Mutating an antibody Fv against the ribosome assembly RNA-binding protein YhbY

The target, YhbY from Eubacteriales: MINGKQRAMLRKMGNRLDPTIQIGKGGINENVINEARRELFDKELVKISVLRNVPESTKQISDEIARQTGAEVVQVIGRKFVLYKRNEEEPIIML

The starting Fv, numbered sequentially along each chain: VH: EVQLQQSGPELEKPGASVKISCKASGYTFTDYTMNWVKQSNGKSLEWIGNIIPLFELVSYNQKFKGRATLTVDKSSSTAYMQLKSLTSEDSAVYYCARSGLRPKYLQYWGQGTTLTVSS VL: DIQMTQSPASLSASVGETVTITCRASKNINSKLAWYQQKQGKSPQLLVYNANNLAEGVPSRFSGSGSGTQFSLKINSLQPEDFGSYYCQHYEEFPLTFGGGTKLEIK

Predicted structure:
């Protein structure tokens, strides 16, 4: 579990990211989870956007994807959120 | 085709600063790490540091910390190295070189930028 | 910092000969070692990564070997285009460091 200083660092890094995954009317499905797992494994930090036609709140979606991927929610801003998961074998972000 | 195009030669006085650019093409700039290497006297190679453009995350060789600043412009796929408080010992050829996010061997190198610092 | 001790510092050889350049790390770097060739007036170019993998386009007369702390670059049947300088580099940890280089001159 990341501490407050680590979270602040990750938020700063996350602010500069563009979303690489979009969640649309299909909601959270196996393809979204697998894509999030792959991105987290490859880059440890990923920004995801939620399209306006999705009925669940962005917070609800972020919490659920974090749960299914084993990631931590770094931030939720508007319809975007940032997930972090350390690659335990070969980390690239040194917190 | 991966290419790293560096800015041209620099002539500076002691105490000045210099900023060298490295324009990347032929690959996704944010999927890799950009490294900077100093070559002194046409022989000695020293790693200055690197930057991960995706996160703008920098690692410095302690020898250059405080004098070197690594930055990127993601929109132009360009990396920059600034070196301040120049001395004659900074006269060298400076290379940018691409590595992966994890494997840190330097597969592609720029053409080099010659810096001459003289009184 | 990990020190990379490279030998010899210079070497003269004839076309057709086989030469070997060695590199020793001050601590275990497993197989995280690369070799570079730098021809006169040019940028370094990757020859070998992970101690024994040839980079794309590198002739098979080049080979790398070793693990742990001792490594070698071998050039069989030396060609005129092989003259220049050779460097080893580890990537086990930061900072990345290079060997002192070997200048290969053709007799």
């Amino acid at each position: 579990m990341i501490n407050g200083k680590q979270r602040a660092m990750l938020r700063k890094m996350g602010n500069r990211l563009d979303p690489t995954i979009q969640i649309g009317k299909g909601g959270i499905n196996e393809n979204v989870i697998n894509e999030a797992r792959r991105e987290l494994f490859d880059k440890e930090l990923v920004k995801i956007s939620v399209l306006r036609n999705v009925p669940e709140s962005t917070k609800q979606i972020s919490d659920e994807i974090a749960r299914q991927t084993g990631a931590e929610v770094v931030q939720v801003i508007g319809r975007k959120f940032v997930l972090y998961k350390r690659n335990e074998e070969e980390p690239i972000i040194m917190l | 085709e991966v290419q790293l195009q560096q800015s041209g030669p620099e002539l500076e006085k002691p105490g000045a600063s210099v900023k060298i650019s490295c324009k990347a093409s032929g690959y996704t700039f944010t999927d890799y790490t950009m490294n900077w290497v100093k070559q002194s006297n046409g022989k000695s190679l020293e790693w200055i540091g690197n930057i991960i453009p995706l996160f703008e995350l920098v690692s410095y060789n302690q020898k250059f910390k405080g004098r070197a600043t690594l930055t990127v412009d993601k929109s132009s796929s360009t990396a920059y190295m600034q070196l301040k408080s120049l001395t004659s010992e900074d006269s060298a050829v400076y290379y940018c070189a691409r590595s992966g996010l994890r494997p840190k061997y330097l597969q592609y190198w720029g053409q080099g930028t010659t810096l001459t610092v003289s009184s | 910092d990990i020190q990379m001790t490279q030998s010899p510092a210079s070497l003269s050889a004839s076309v057709g000969e086989t030469v070997t350049i060695t590199c020793r790390a001050s601590k275990n770097i497993n197989s995280k070692l690369a070799w570079y060739q730098q021809k006169q007036g040019k940028s370094p170019q990757l020859l070998v990564y992970n101690a024994n993998n040839l980079a794309e386009g590198v002739p098979s007369r080049f080979s790398g070997s070793g693990s742990g702390t001792q490594f070698s670059l071998k050039i069989n049947s030396l060609q005129p285009e092989d003259f220049g300088s050779y460097y080893c580099q580890h990537y086990e940890e930061f900072p990345l460091t290079f060997g002192g280089g070997t200048k290969l001159e053709i007799k």

None of these binders was made or tested, so every structure and binding effect is a prediction.

Is predicted binding diminished in the heavy F55N/E56D mutant? Yes, greatly. In the baseline, F55 of CDR-H2 lies against target M13, L17, L45 and I93, while its neighbor E56 forms a salt bridge with target R16. The mutant has no reliable pose, but a small polar asparagine is plausibly a poor match for that hydrophobic patch.

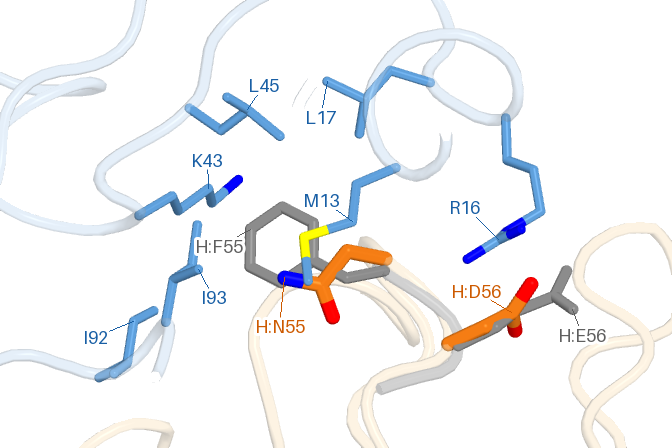
Heavy F55N and E56D near target M13, R16, L17 and I93, with old side chains gray, new ones orange and target residues blue. The close-ups each come from a single predicted structure, whose polar contacts are dashed; some don't hold up in repeat predictions, and the text doesn't count them.

Is the computed effect of heavy I52W/L57W on affinity positive, negative or null? Strongly negative. Both CDR-H2 residues only graze the target, I52 at I92 and L57 at M9, M13, I92 and I93. The mutant cannot be placed with confidence, perhaps because there is no room for two tryptophans.

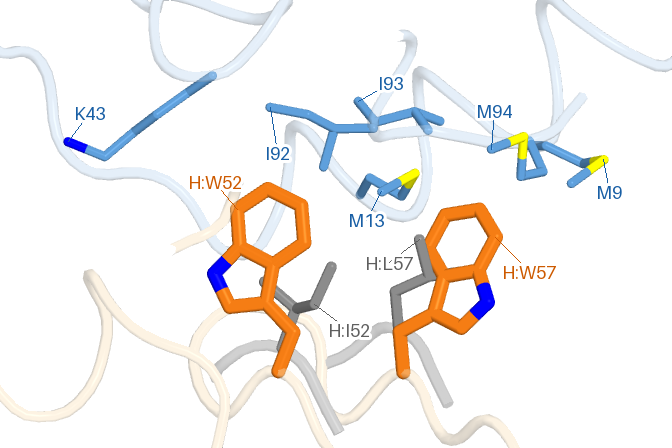
Heavy I52W and L57W near target M9, M13, I92 and I93.

Does heavy D31S/F55S/R102N retain less predicted affinity than the baseline? Yes, far less. D31 in CDR-H1 pairs with target K43, and F55 covers the hydrophobic patch. R102 in CDR-H3 hydrogen-bonds to the backbone of target F41, D42 and E90. Shorter, neutral side chains probably cannot do these jobs, though no dependable pose shows which loss matters most.

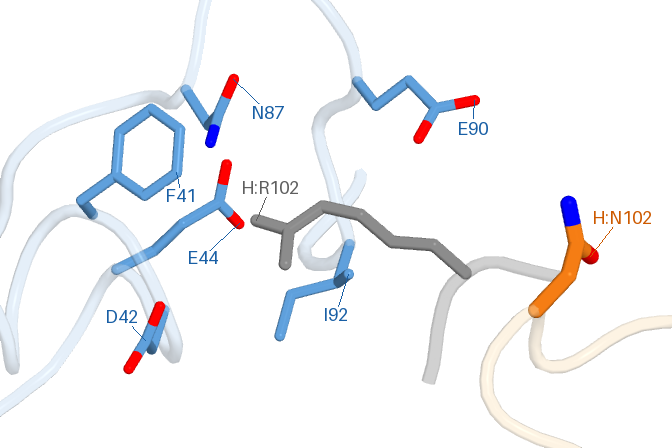
Heavy R102N, overlaid on the baseline pose, with target F41, D42 and E90.

Is modelled binding worse or better with heavy D31N/L57K/L101I? Much worse. D31N removes the charge facing target K43, L57K adds one beside hydrophobic residues, and L101I reshapes a CDR-H3 side chain resting on target K43 and I92. Any could be responsible, and the mutant's pose is uncertain.

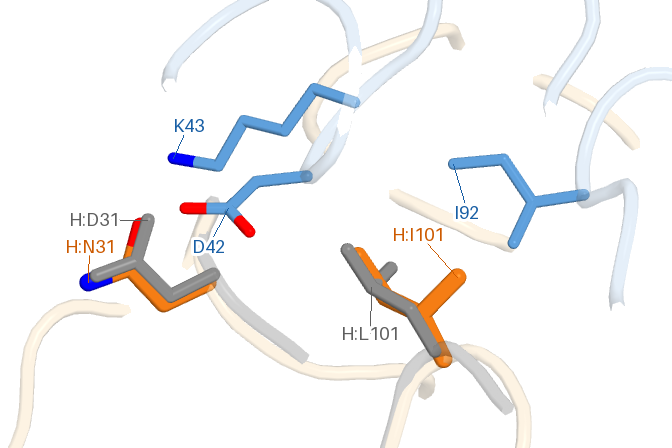
Heavy L101I and D31N, overlaid on the baseline pose, with target D42, K43 and I92.

Is heavy L54F/F55I expected to enhance or reduce affinity? To enhance it, and this mutant becomes the baseline. F54 keeps leucine's contacts with target L17 and K43 and also reaches I92. I55 holds target L17 and I93 but gives up M13 and L45. Elsewhere, heavy framework K74 gains a salt bridge with target D18, and heavy L101 loses target I92. The ring may sit better at 54, with a smaller hydrophobic residue sufficing at 55.

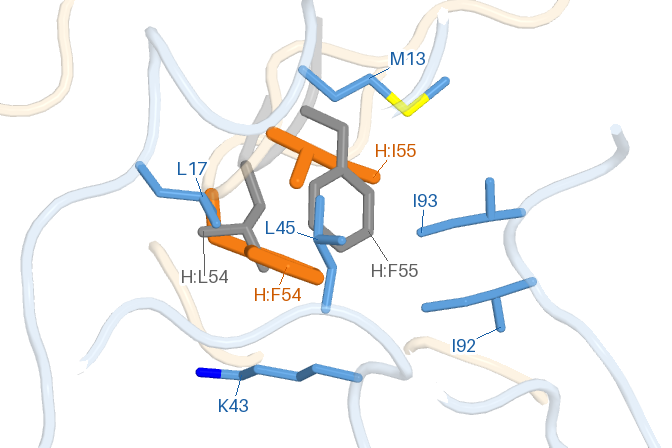
Heavy L54F and F55I with target M13, L17, K43, L45, I92 and I93.

What would you anticipate for binding with heavy L57Q/G100E/L101F? A predicted improvement, so all three mutations carry forward. Where leucine only brushed the target, Q57 hydrogen-bonds to the backbone of I92 and M94 and packs against I93 and M94. An amide suits the exposed backbone of this C-terminal loop. F101 spreads from target K43 onto D42 and I92, while E100 makes no lasting contact. Heavy I55 gains target M13 and heavy R102 forms a salt bridge with target D42, though the K74 bridge and E56's packing on target R16 are lost.

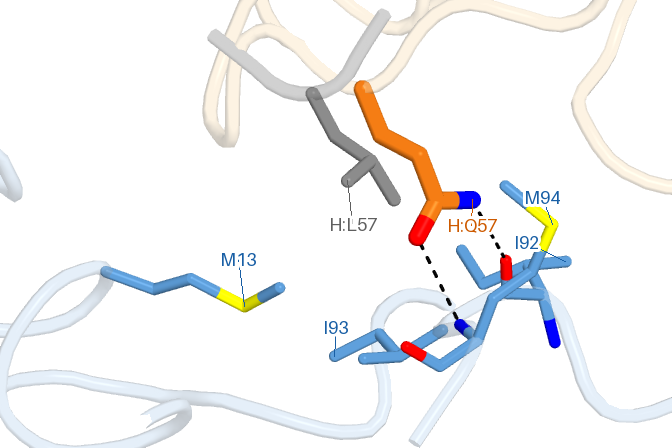
Heavy L57Q with target M13, I92, I93 and M94.

Is predicted binding diminished with heavy E56D/S59R? No, it is about the same, and the baseline stays. D56 preserves the salt bridge with target R16, so either acid seems to serve. R59 in CDR-H2 leans on target M94, which serine hardly reached, but heavy R102 loses its bridge to target D42.

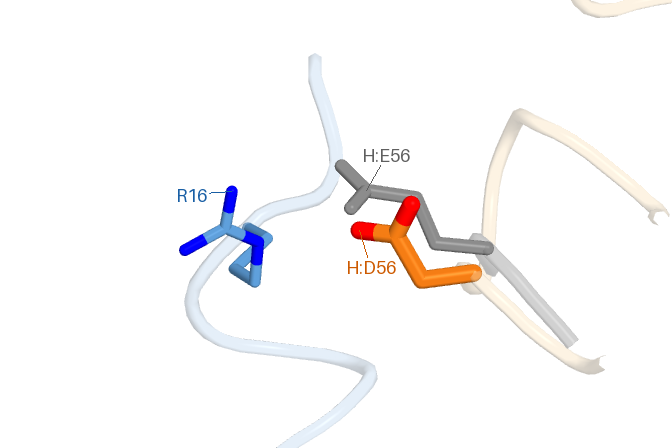
Heavy E56D with target R16.

Is the predicted effect of heavy Q57L/F101L positive, negative or null? Negative. Restoring both leucines removes the backbone hydrogen bonds at 57 and leaves 101 touching only target K43. Heavy R102 also loses its bridge to target D42. Since heavy E100 remains, the earlier gain probably owes something to Q57, F101 or both.

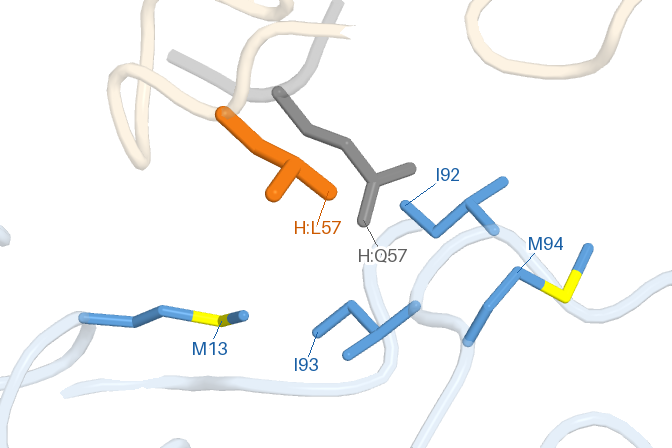
Heavy Q57L with target M13, I92, I93 and M94.

Does heavy I52L/P103S retain less computed affinity than the baseline? No, it holds more and becomes the new baseline. L52 rests on target I92 as isoleucine did, and position 103 in CDR-H3 has no stable target contact either way. Heavy R102 even loses its packing on target N87, so the contacts do not explain the gain.

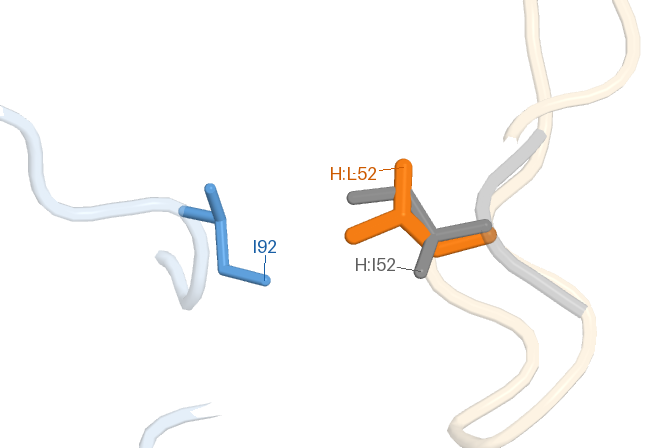
Heavy I52L with target I92.

Is predicted binding worse or better with heavy F54A/F101L and light L96F? Far worse. A54 only grazes target R16 and L17, where the ring covered L17, K43 and I92. L101 keeps target I92 but loses D42 and K43, and heavy R102's bridge to D42 goes too. Light 96 in CDR-L3 makes no steady contact, so the two missing rings are the likelier cause.

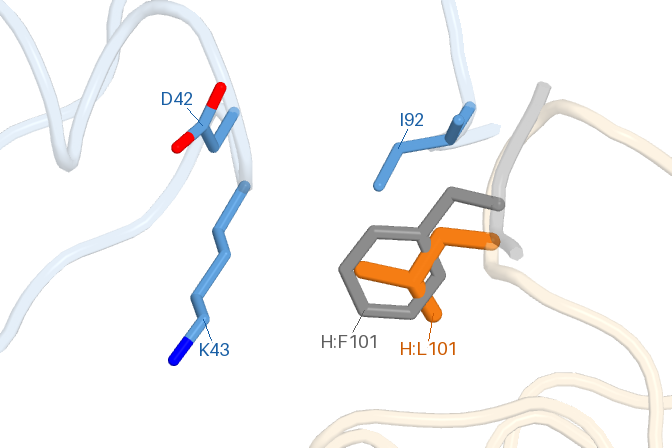
Heavy F101L with target D42, K43 and I92.

Is heavy T30S/L52S with light F94N expected to enhance or reduce affinity? To reduce it sharply. In the baseline, heavy T30 of CDR-H1 just brushes target K43, L52 packs against target I92, and light F94 of CDR-L3 has no regular target contact. Serine at 52 may deprive I92 of hydrophobic cover, but there is no trustworthy pose to confirm it.

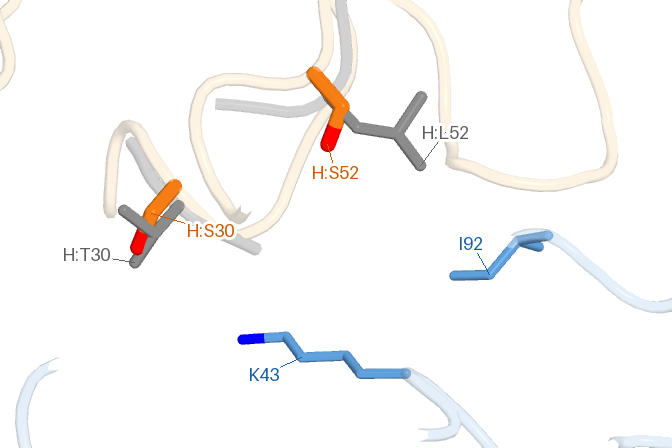
Heavy L52S and T30S with target K43 and I92.

What would you anticipate from heavy Q57F/R102Y? A steep decline in predicted binding, with no reliable pose. Both original residues hydrogen-bond to target backbone, and R102 also pairs with target D42. Phenylalanine has no hydrogen-bonding side chain and tyrosine no positive charge, which likely leaves those partners unsatisfied.

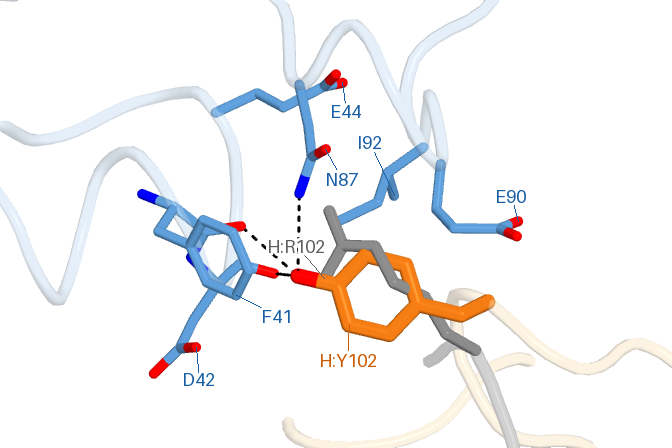
Heavy R102Y with target F41, D42, E90 and I92.

Is modelled binding diminished with heavy F54Y/S59F? Yes, and the baseline stands. Y54 keeps target L17 and K43, adds packing and a backbone hydrogen bond at L45, and loses I92. F59 settles on target M94, which serine only skimmed. The new contacts may not repay the loss at I92, though the two mutations are not separated.

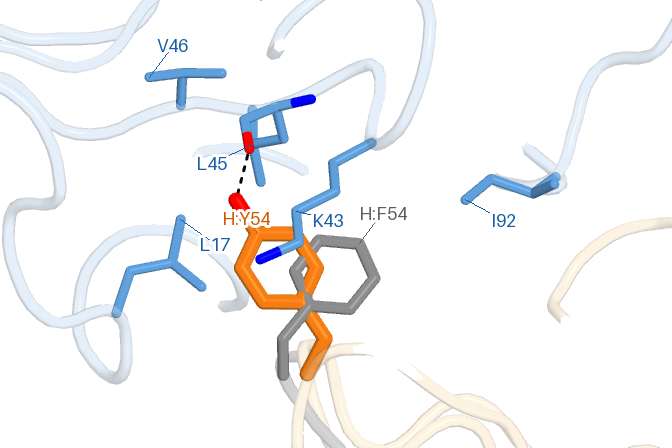
Heavy F54Y with target L17, K43, L45 and I92.

Is the computed effect of heavy F54L with light N30G positive, negative or null? Strongly negative. L54 still touches target L17 and K43 but falls short of I92. Light 30 in CDR-L1 has no steady target contact before or after. This again points to the ring's reach to I92, although glycine could loosen its own loop.

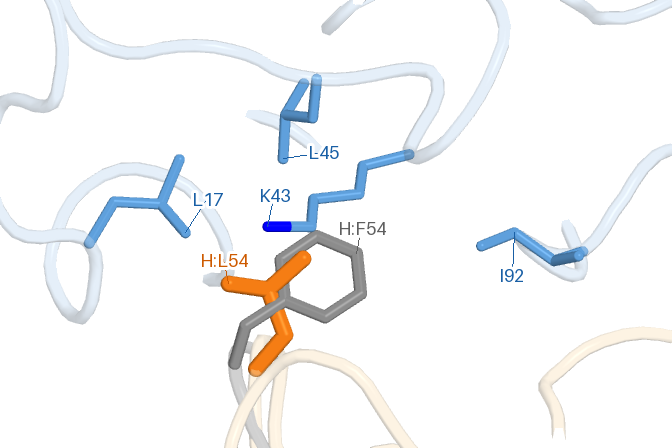
Heavy F54L with target L17, K43, L45 and I92.

Does heavy I55Y/F101L retain less predicted affinity than the baseline? Yes, much less. Y55 keeps target M13 and I93, adds L45 and hydrogen-bonds to the K43 backbone, while L101 loses target D42 and K43. Heavy L52 and F54 both lose target I92, and heavy K74 loses its hydrogen bond to the target R16 backbone. The bulky tyrosine may displace its neighbors, compounding the missing ring at 101.

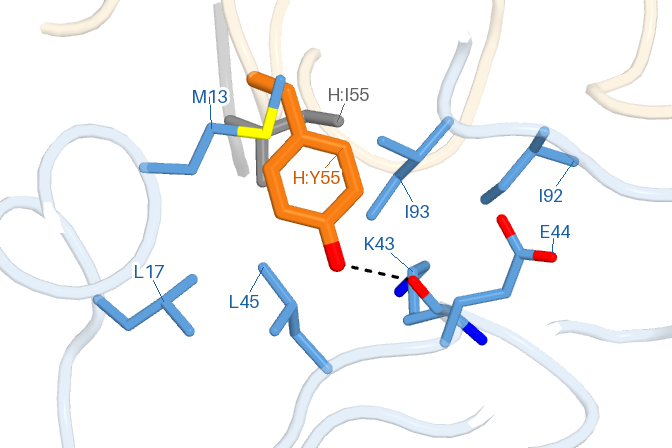
Heavy I55Y with target M13, K43, L45, I92 and I93.

Is predicted binding worse or better with heavy R102K and light K32R? Far worse, although both charges are conserved. K102 keeps its packing and the hydrogen bond to target F41, but loses those to D42 and E90 and the D42 salt bridge. Lysine's single amine presumably cannot span the partners that arginine's guanidinium does. In CDR-L1, light K32 pairs with target E90, whereas R32 scarcely reaches it. Heavy F101 also loses target D42.

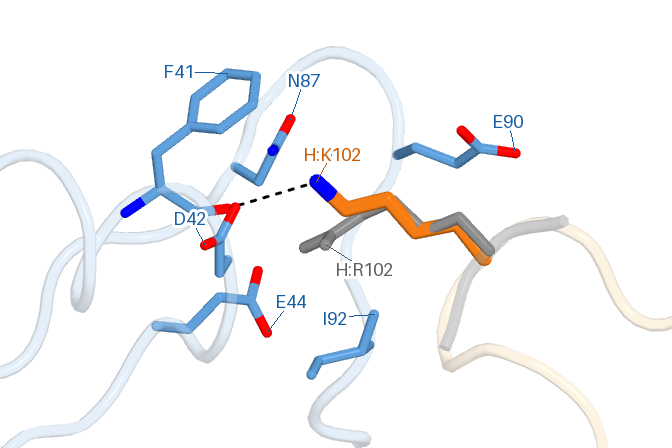
Heavy R102K with target F41, D42, E90 and I92.

Is heavy F54L/F101R with light F94Y expected to enhance or reduce affinity? To reduce it greatly. The heavy mutations remove both rings lying on target K43 and I92, and R101 may put a positive charge beside K43. Light F94 has no steady contact to lose. With no credible pose, these explanations remain tentative.

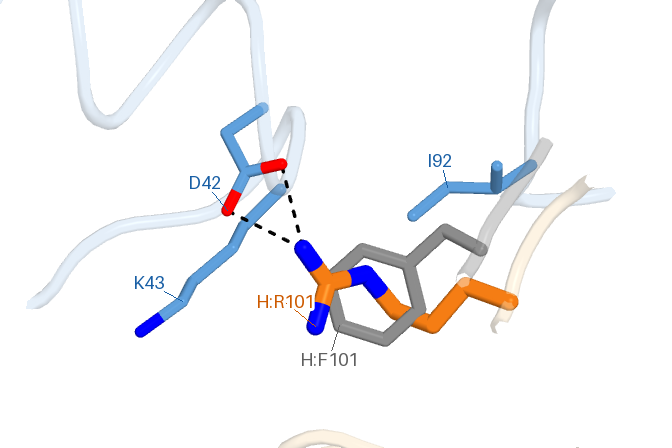
Heavy F101R with target D42, K43 and I92.

The best design is therefore the baseline reached with heavy I52L/P103S, which also carries heavy L54F, F55I, L57Q, G100E and L101F. It has a confidently modelled interface and is predicted to bind far better than the starting Fv.

Its sequence: VH: EVQLQQSGPELEKPGASVKISCKASGYTFTDYTMNWVKQSNGKSLEWIGNILPFIEQVSYNQKFKGRATLTVDKSSSTAYMQLKSLTSEDSAVYYCARSEFRSKYLQYWGQGTTLTVSS VL: DIQMTQSPASLSASVGETVTITCRASKNINSKLAWYQQKQGKSPQLLVYNANNLAEGVPSRFSGSGSGTQFSLKINSLQPEDFGSYYCQHYEEFPLTFGGGTKLEIK

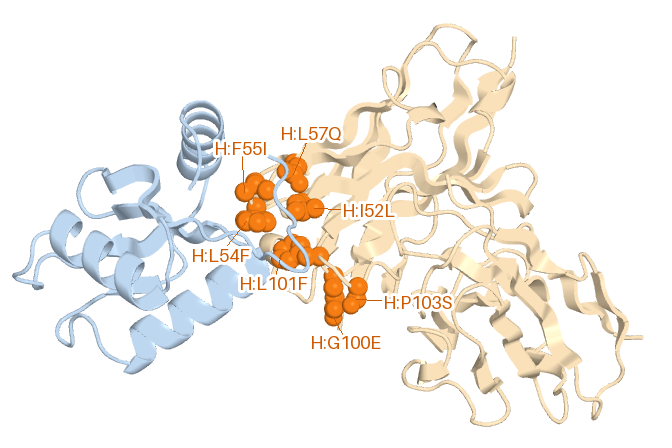
The final complex, with the target pale blue, the binder pale orange and side chains that differ from the start as orange spheres.

The predictions favor a binder that surrounds target I92 with hydrophobic side chains: leucine at heavy 52 and phenylalanines at heavy 54 and 101, both rings also lying on target K43. Beside them, a medium-sized hydrophobic residue such as isoleucine at heavy 55 covers target M13 and I93. Target backbone calls for hydrogen-bonding partners, glutamine at heavy 57 for I92 and M94, and arginine at heavy 102 for F41, D42 and E90. Complementary charges complete the site, with heavy D31 facing target K43, an acid at heavy 56 facing target R16, and light K32 facing target E90.

The predictions disfavor mutants that replace either phenylalanine or R102, put polar residues at heavy 55, or bring tryptophans to heavy 52 and 57. Added contacts, including those to target L45, do not appear to compensate for lost packing on I92. Because every mutant combines mutations, these preferences are inferred from patterns across them.